The target was an HTH arsR-type domain-containing protein from Corynebacterium.

Target sequence: MTTVQLAFNNSAAASVIAALDSPLRISIITRLAERDHYVHELVKATGKSQPLISQHLRVLKQAGIVSSERNGREVTYSLVAPEVLTLLEDAAKIAS

Starting antibody Fv, numbered sequentially along each chain: VH: QVQLVQSGAEVKKPGSSVKVSCKASGGTFTRYAMHWVRQAPGQGLEWIGRIDPETGRTNYNQKFKGRATITADKSTSTAYMELSSLRSEDTAVYYCARYVASSPSYSWYWGQGTLVTVSS VL: QIQLTQSPSSLSASVGDRVTITCSASSSVGSIYWYQQKPGKAPKAWIYYTSRLQSGVPSRFSGSGSGTDYTLTISSLQPEDFATYYCQQMYNGRLTFGGGTKVEIK

Structure prediction before any mutation:
């Protein structure tokens, strides 16, 4: 008899993992962990185009990992699920 | 290790201003935001605002907007909070605090607090 | 804009009791932090990311919750646990705190 059951919601976990499956999105997360950023600050820091950065930010926002706020003509992004940092550290440990 | 050391207690008259300092050590000063929080005697914790020392960008609790000014000096690794037009209800212990979000430290670090007493 | 409501505002319990403190957010938050504060001292970081204990925090403390509802539990209250406990959240770089729960030992 096998009664092993998963202790977590598979679909929810997969959604978060999918949002983290990008070196660029991981880079964005680690920068937002230091402080909030305007989109143009992330563009400068990553060297990627603004449409690409905005696309990745939307993925992170839809996953509940970041949030945005308009400040005049600028949009600021913040990390609102900071526990993803420990998940990323654990993933890196597995890979090493 | 991260340490936040604040300036000493102050006694002020109503209508005046106070400027509290917070010197950071044990890390990179500009990397993390610095928050200011106060606690009136026998009361809870109240967020005043924050500064990003790298850019100088600030955010304030609406309650304190127009009266609170938060600044940072990168060269001395010191943040400041100035509160103007003081009233007796501004009597409180004022704290600086910062969140360090990197391994192995995922913690809020607090200064020792600065008592500001406003009385006539 | 996010408000945190802590309950109860105070409680008295005996050594060995199980104590539960709740923190309810006005809208969903990703996680919360808990602080212990003793009279005359600065708040001390206690639990981060909802459920993770800071270094040196006894294992009788635990945190749980998601969405809008969070708890701090002390499985067997000890005399040194007399303190006020605060929950806190950070959203878009802005902080809000619960009103605190004062725990008194009978």
């Amino acid at each position: 008899m096998t009664t092993v059951q998963l202790a977590f919601n598979n679909s929810a976990a997969a959604s978060v993992i999918a949002a983290l499956d990008s070196p660029l999105r991981i880079s964005i997360i680690t920068r937002l962990a230091e402080r909030d950023h305007y989109v143009h600050e992330l563009v400068k820091a990553t060297g990627k185009s603004q449409p690409l950065i905005s696309q990745h930010l939307r993925v992170l926002k839809q996953a509940g990992i970041v949030s945005s706020e308009r400040n005049g003509r600028e949009v600021t992004y913040s990390l609102v699920a900071p526990e993803v940092l420990t998940l990323l550290e654990d993933a890196a440990k597995i890979a090493s | 290790q991260v340490q936040l050391v604040q300036s000493g207690a102050e006694v002020k008259k109503p209508g005046s201003s106070v400027k509290v300092s917070c010197k950071a050590s044990g890390g990179t000063f500009t990397r993390y935001a610095m928050h200011w929080v106060r606690q009136a005697p026998g009361q809870g914790l109240e967020w005043i605002g924050r500064i990003d020392p790298e850019t100088g960008r600030t955010n304030y609790n609406q309650k304190f907007k127009g009266r609170a000014t938060i600044t940072a000096d990168k060269s001395t690794s010191t943040a400041y909070m100035e509160l103007s037009s003081l009233r007796s209800e501004d009597t409180a212990v004022y704290y600086c605090a910062r969140y360090v979000a990197s391994s192995p430290s995922y913690s809020w670090y607090w200064g020792q607090g600065t008592l500001v007493t406003v009385s006539s | 804009q996010i408000q945190l409501t802590q309950s109860p505002s105070s409680l008295s319990a005996s050594v060995g009791d199980r104590v539960t403190i709740t923190c309810s957010a006005s809208s969903s938050v990703g996680s919360i932090y808990w602080y212990q504060q003793k009279p005359g001292k600065a708040p001390k970081a206690w639990i981060y990311y909802t459920s993770r204990l800071q270094s040196g925090v006894p294992s009788r403390f635990s945190g749980s919750g998601s969405g809008t509802d969070y708890t701090l539990t002390i499985s067997s209250l000890q005399p040194e646990d007399f303190a006020t406990y605060y929950c806190q959240q950070m959203y878009n770089g802005r902080l809000t705190f619960g009103g605190g729960t004062k725990v008194e030992i009978k």

All structures and effects on binding were computational predictions, not measurements.

## Candidate 1

Under VH Ser103Asn, predicted affinity for the target fell sharply. The serine, in CDR-H3, had only grazed target Glu89. The variant could not be placed reliably on the target, and so slight a contact did not explain the loss. The starting sequence remained the working design.

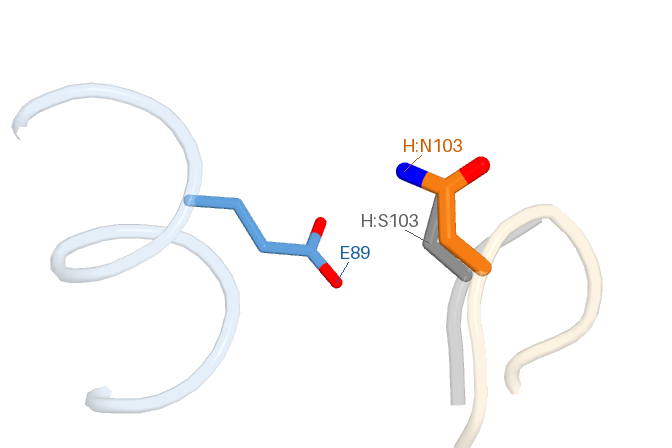
VH Ser103Asn overlaid on the earlier pose near target Glu89, with the old side chain gray, the new one orange and the target blue. These views use one predicted model apiece and draw its polar contacts as dashes; the text goes by what most predictions agree on, which may be fewer bonds.

## Candidate 2

Three swaps were made together: VH Arg31Lys, Arg50Trp and Thr55Asp. The predicted outcome was a steep decline, with no dependable binding mode. VH Arg31 in CDR-H1 and Arg50 in CDR-H2 had formed salt bridges with target Glu34 and Asp36, respectively, while VH Thr55 had brushed target Arg35 and Glu41. Disturbed charge pairing may have contributed, but no single swap could be blamed. None was kept.

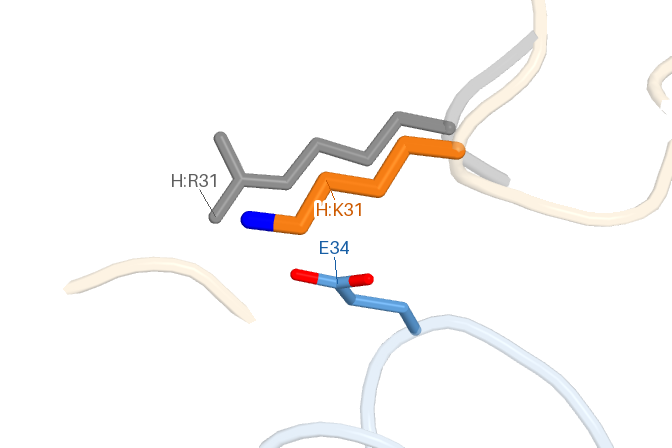
VH Arg31Lys overlaid on the earlier pose, with target Glu34.

## Candidate 3

Predicted binding by the variant carrying VH Thr55Tyr, VH Arg57Ile and VL Ser31Ile surpassed that of the working design. In CDR-H2, Tyr55 reached further than threonine, lying against target Tyr38, His40 and Glu41 and hydrogen bonding to the histidine. VH Ile57 still touched target Tyr38 but gave up the arginine's bonds to target Asp36 and Glu41. In CDR-L1, Ile31 traded a hydrogen bond with target Glu83 for nonpolar contact with target Pro82.

The pose also shifted: VL Tyr48 gained a hydrogen bond to target Glu89, and VH Tyr106 left target Leu85 and Thr86. All three swaps were carried forward, their separate contributions unresolved.

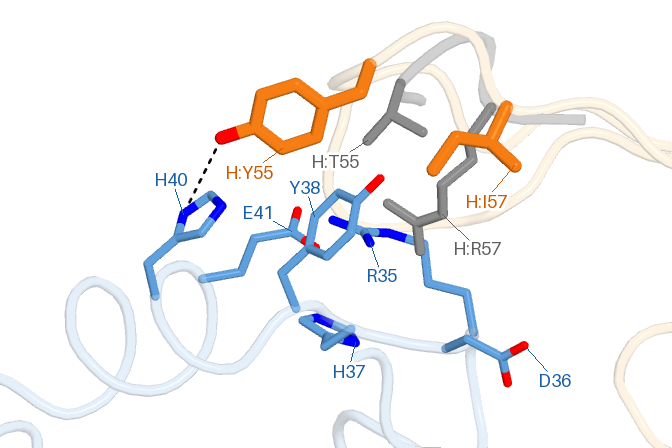
VH Arg57Ile and Thr55Tyr, with target Arg35, Asp36, Tyr38, His40 and Glu41.

## Candidate 4

Under VH Arg50Gln, VL Val29Leu and VL Tyr49Arg, the modelled interface became much weaker, and no reliable pose emerged. VH Arg50 had paired with target Asp36, VL Tyr49 in CDR-L2 had rested on target Leu85 and Thr86, and VL Val29 had made no consistent contact. Losing the ion pair or putting a charge beside the leucine could each have been costly. The set was discarded.

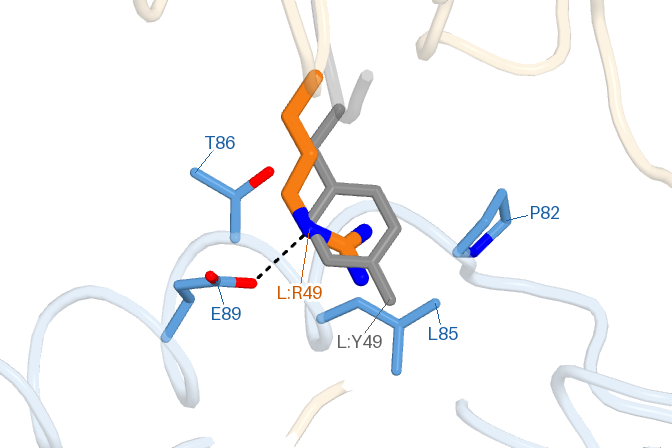
VL Tyr49Arg, with target Pro82, Leu85, Thr86 and Glu89.

## Candidate 5

Given VH Glu54Arg, VH Tyr55His and VL Tyr48Asn, binding was expected to be greatly diminished. VH Glu54 had only skimmed target Arg35 and Glu41, but VH Tyr55 and the framework residue VL Tyr48 had hydrogen bonded to target His40 and Glu89, respectively. Removing both rings was a plausible cause, though there was no trustworthy structure to check. The swaps were dropped.

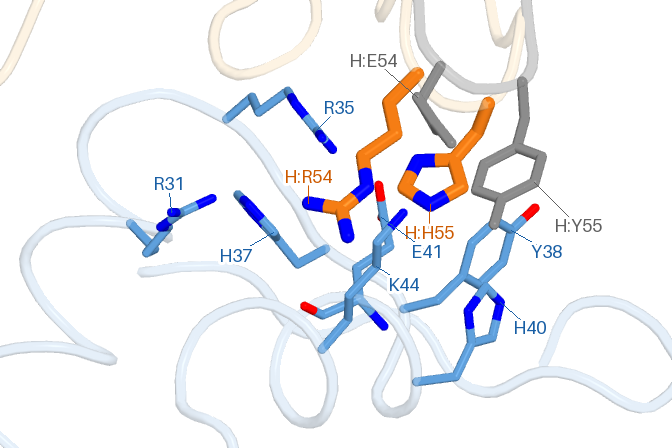
VH Tyr55His and Glu54Arg overlaid on the earlier pose, with target Arg35, Tyr38, His40, Glu41 and Lys44.

## Candidate 6

In the VH Tyr55Thr variant, predicted recognition of the target was poorer. Threonine made only glancing contact with target Arg35 and Glu41, losing the packing around target Tyr38 and the hydrogen bond to target His40. This reversion suggested that the tyrosine had contributed to the gain in candidate 3, and it was retained.

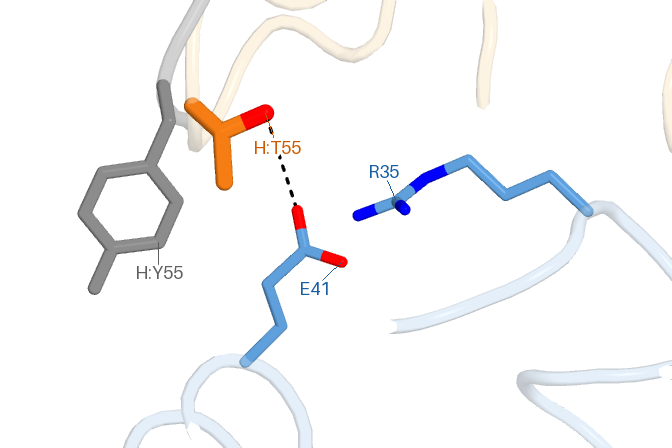
VH Tyr55Thr, with the old binder overlaid on the new pose near target Arg35 and Glu41.

## Candidate 7

Under VH Tyr55His, computed affinity went down. Histidine still lay against target Tyr38 and Glu41 but no longer engaged target His40, and VL Tyr48 lost its packing against target Glu89. The smaller ring apparently lacked the reach of tyrosine, which stayed in place.

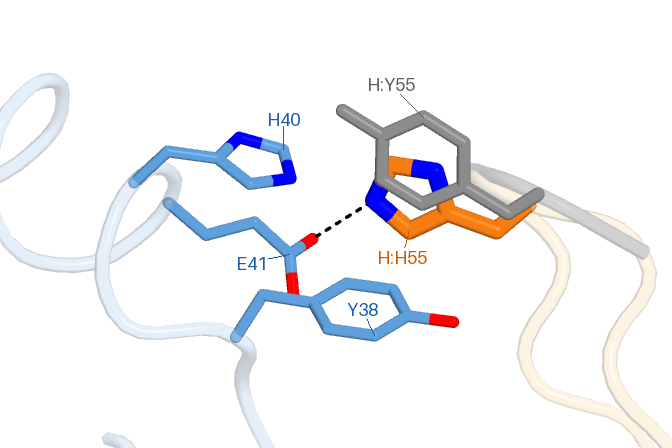
VH Tyr55His, with target Tyr38, His40 and Glu41.

## Candidate 8

The binder received VH Arg50Gln, VH Ala101Asp and VL Tyr48Gly. The computed result was a large decline, without a credible pose. VH Ala101 in CDR-H3 had sat against target Glu34 with a backbone hydrogen bond, so aspartate there may have been repelled. The other swaps removed side chains bonded to target Asp36 and Glu89, leaving the cause ambiguous. All were rejected.

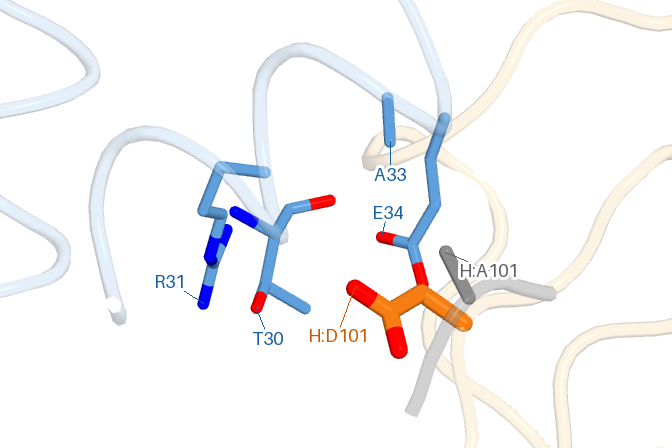
VH Ala101Asp overlaid on the earlier pose, with target Thr30, Arg31, Ala33 and Glu34.

## Candidate 9

Modelled binding by the VL Tyr49Leu variant exceeded that of the working design. Tyrosine had covered target Leu85 and Thr86, whereas leucine settled mainly on Leu85. VH Tyr106 regained contact with that same leucine, and VH Glu54 formed a salt bridge with target Lys44. A more compact hydrophobic side chain may have seated the binder better on this helix. The swap joined the working design.

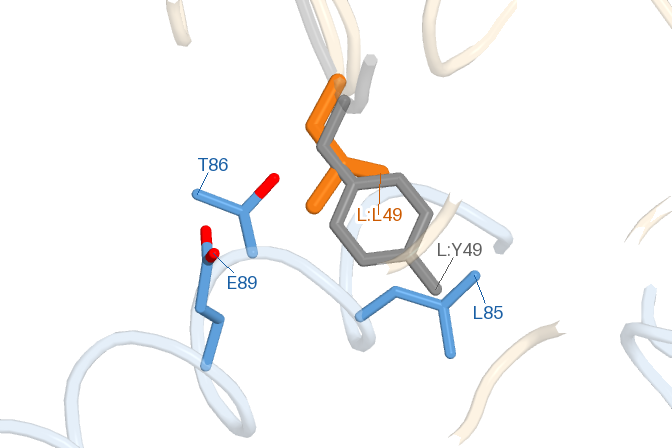
VL Tyr49Leu, with target Leu85, Thr86 and Glu89.

## Candidate 10

Under VL Ile31Ser, the interface was predicted to weaken. Isoleucine had packed against target Pro82, which serine scarcely reached. The proline ring appeared to favor a larger, nonpolar partner, and isoleucine was kept.

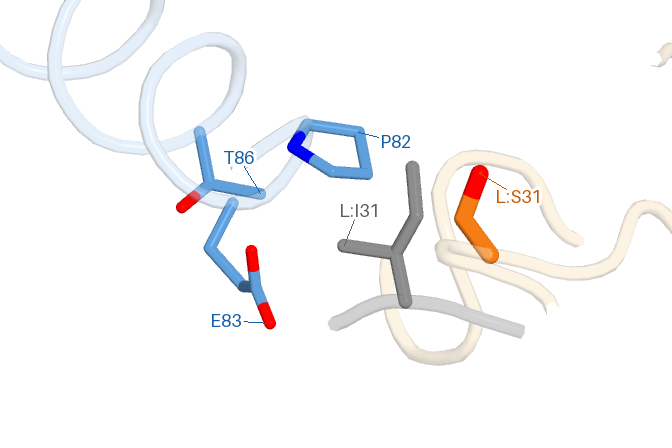
VL Ile31Ser, with target Pro82, Glu83 and Thr86.

## Candidate 11

Given VL Gly30Arg, expected binding was essentially unaltered. The CDR-L1 glycine had hardly met the target. Arginine lay along target Ala81, Pro82 and Glu83, formed a salt bridge with that glutamate and hydrogen bonded to the backbone of target Val80. The contacts did not explain the lack of benefit, and the swap was not adopted.

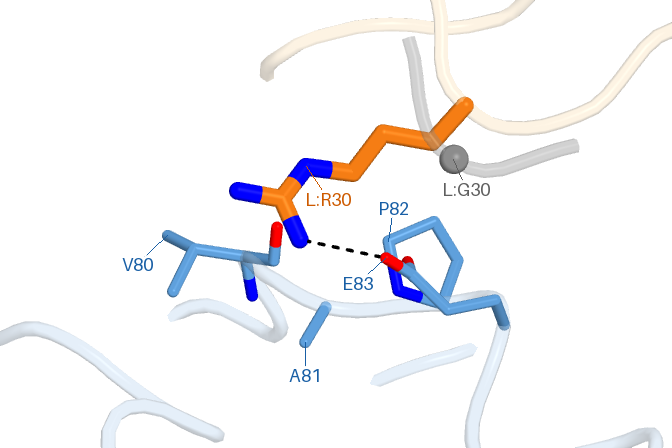
VL Gly30Arg, with target Val80, Ala81, Pro82 and Glu83.

## Candidate 12

In the VH Tyr55Thr variant, now built alongside VL Leu49, predicted recognition was about the same. Contact with target Tyr38, His40 and Glu41 shrank to Tyr38 alone. Unlike in candidate 6, threonine kept that aromatic contact and the tyrosine had no hydrogen bond to lose, which may account for the milder result. The working design kept tyrosine.

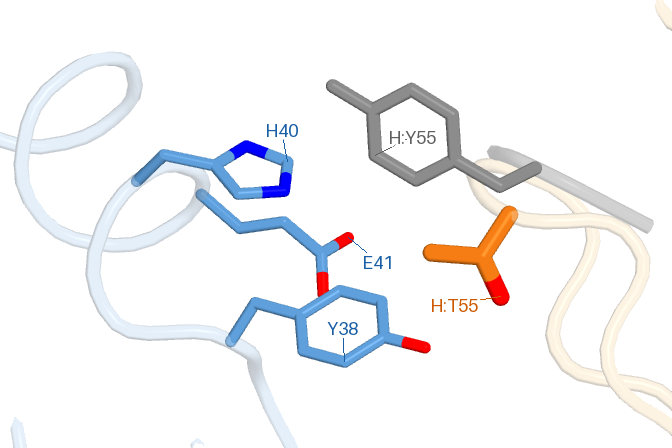
VH Tyr55Thr, with target Tyr38, His40 and Glu41.

## Candidate 13

Under VH Ile57Arg, predicted affinity rose. The restored arginine preserved isoleucine's packing against target Tyr38 and added a salt bridge with target Glu41 and a hydrogen bond to the backbone of target Asp36. These presumably outweighed the nearby positive charge of target Arg35. The swap was carried forward, and it suggested that candidate 3 had improved despite its isoleucine here.

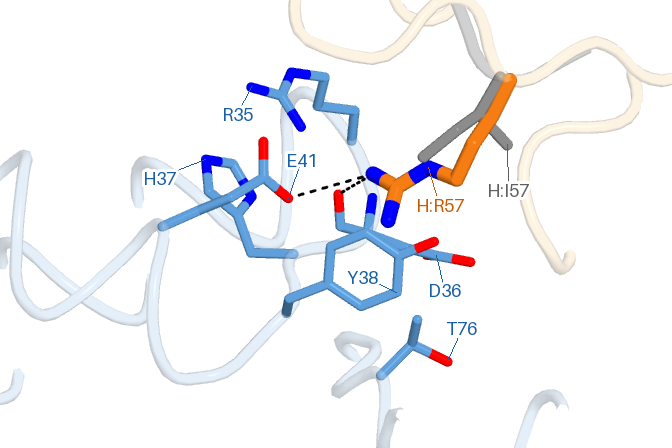
VH Ile57Arg, with target Arg35, Asp36, Tyr38 and Glu41.

## Candidate 14

A swap was made in CDR-L2: VL Arg52Lys. The predicted outcome was no appreciable change. Arginine had formed salt bridges with target Glu89 and Asp90, close to target Lys93. Lysine kept the bridge to the aspartate and rested against the glutamate, so either positive side chain seemed adequate. Arginine stayed.

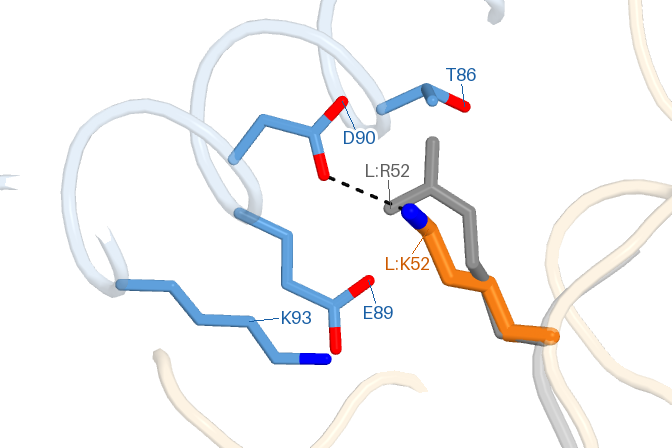
VL Arg52Lys, with target Thr86, Glu89, Asp90 and Lys93.

## Candidate 15

Computed binding by the VH Arg31Thr variant trailed that of the working design. The arginine had paired with target Glu34, packed against target Arg31 despite their like charges, and made a backbone hydrogen bond to target Arg35. Threonine barely reached this patch, and backbone hydrogen bonds from VH Thr30 and Ala101 also disappeared. New CDR-H2 salt bridges to target Arg35 and Asp36 evidently did not compensate, and the swap was rejected.

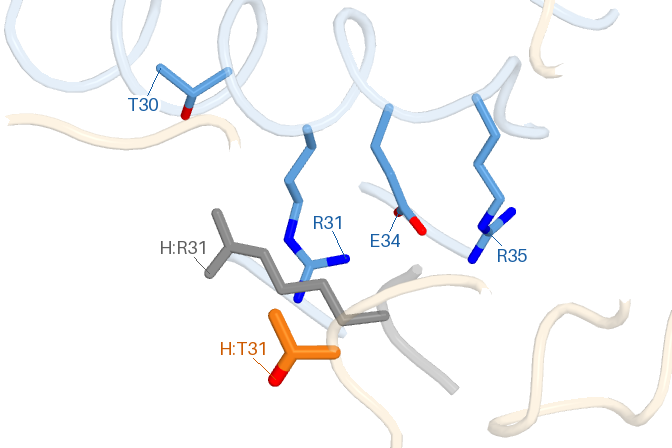
VH Arg31Thr, with target Thr30, Arg31, Glu34 and Arg35.

## Candidate 16

Under VL Gly30Pro, the modelled interface became neither clearly stronger nor weaker. Proline pressed against target Pro82 and Glu83, which glycine had only brushed. Elsewhere, VH Ala33 gained contact with target Arg35 and VH Tyr99 lost contact with target Glu34. Extra contact at this position again brought no evident gain, and glycine remained.

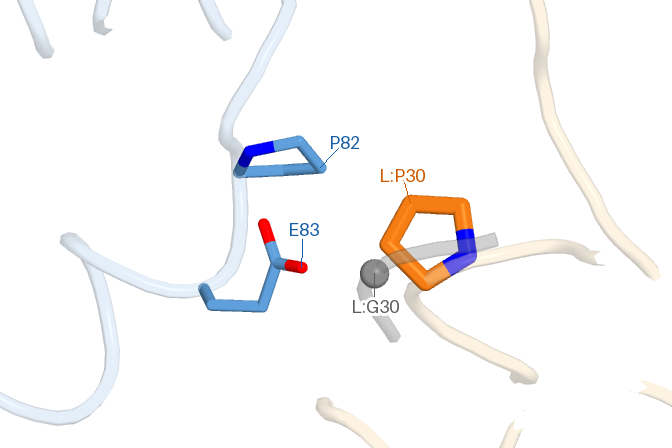
VL Gly30Pro, with target Pro82 and Glu83.

## Final design

Candidate 13 was the best design overall, with a confidently modelled interface and predicted binding far better than at the start. Its net swaps were VH Thr55Tyr, VL Ser31Ile and VL Tyr49Leu.

Final sequence: VH: QVQLVQSGAEVKKPGSSVKVSCKASGGTFTRYAMHWVRQAPGQGLEWIGRIDPEYGRTNYNQKFKGRATITADKSTSTAYMELSSLRSEDTAVYYCARYVASSPSYSWYWGQGTLVTVSS VL: QIQLTQSPSSLSASVGDRVTITCSASSSVGIIYWYQQKPGKAPKAWIYLTSRLQSGVPSRFSGSGSGTDYTLTISSLQPEDFATYYCQQMYNGRLTFGGGTKVEIK

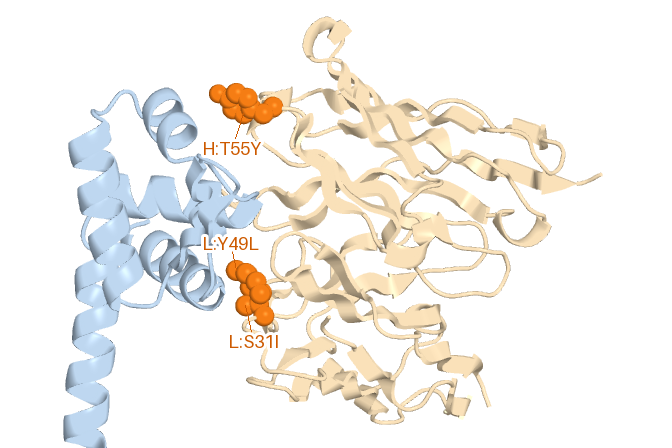
The final complex, with the target pale blue, the binder pale orange and side chains that differ from the start as orange spheres.

## What the predictions favored

Along target Glu34 to Lys44, the predictions favored long side chains that combined packing with polar bonds: arginine at VH 31 for target Glu34, and arginine at VH 57 for target Asp36, Tyr38 and Glu41. Tyrosine suited VH 55, beside target His40, although its advantage over threonine depended on the background. VH Glu54 paired with target Lys44 and VH Ala101 fitted against target Glu34, but neither was tested alone.

Along the target helix from Pro82 to Lys93, they favored aliphatic residues on the nonpolar surface, with isoleucine at VL 31 for target Pro82 and leucine at VL 49 for target Leu85. VL Tyr48 and VH Tyr106 met target Glu89, and either arginine or lysine served at VL 52, opposite target Asp90.

The predictions argued against asparagine at VH 103, histidine at VH 55, and short polar residues at VH 31 or VL 31. Enlarging VL Gly30 gained nothing. Every combination that replaced VH Arg50 or VL Tyr48 fared far worse in the models, which called for caution at both positions without establishing either as the cause.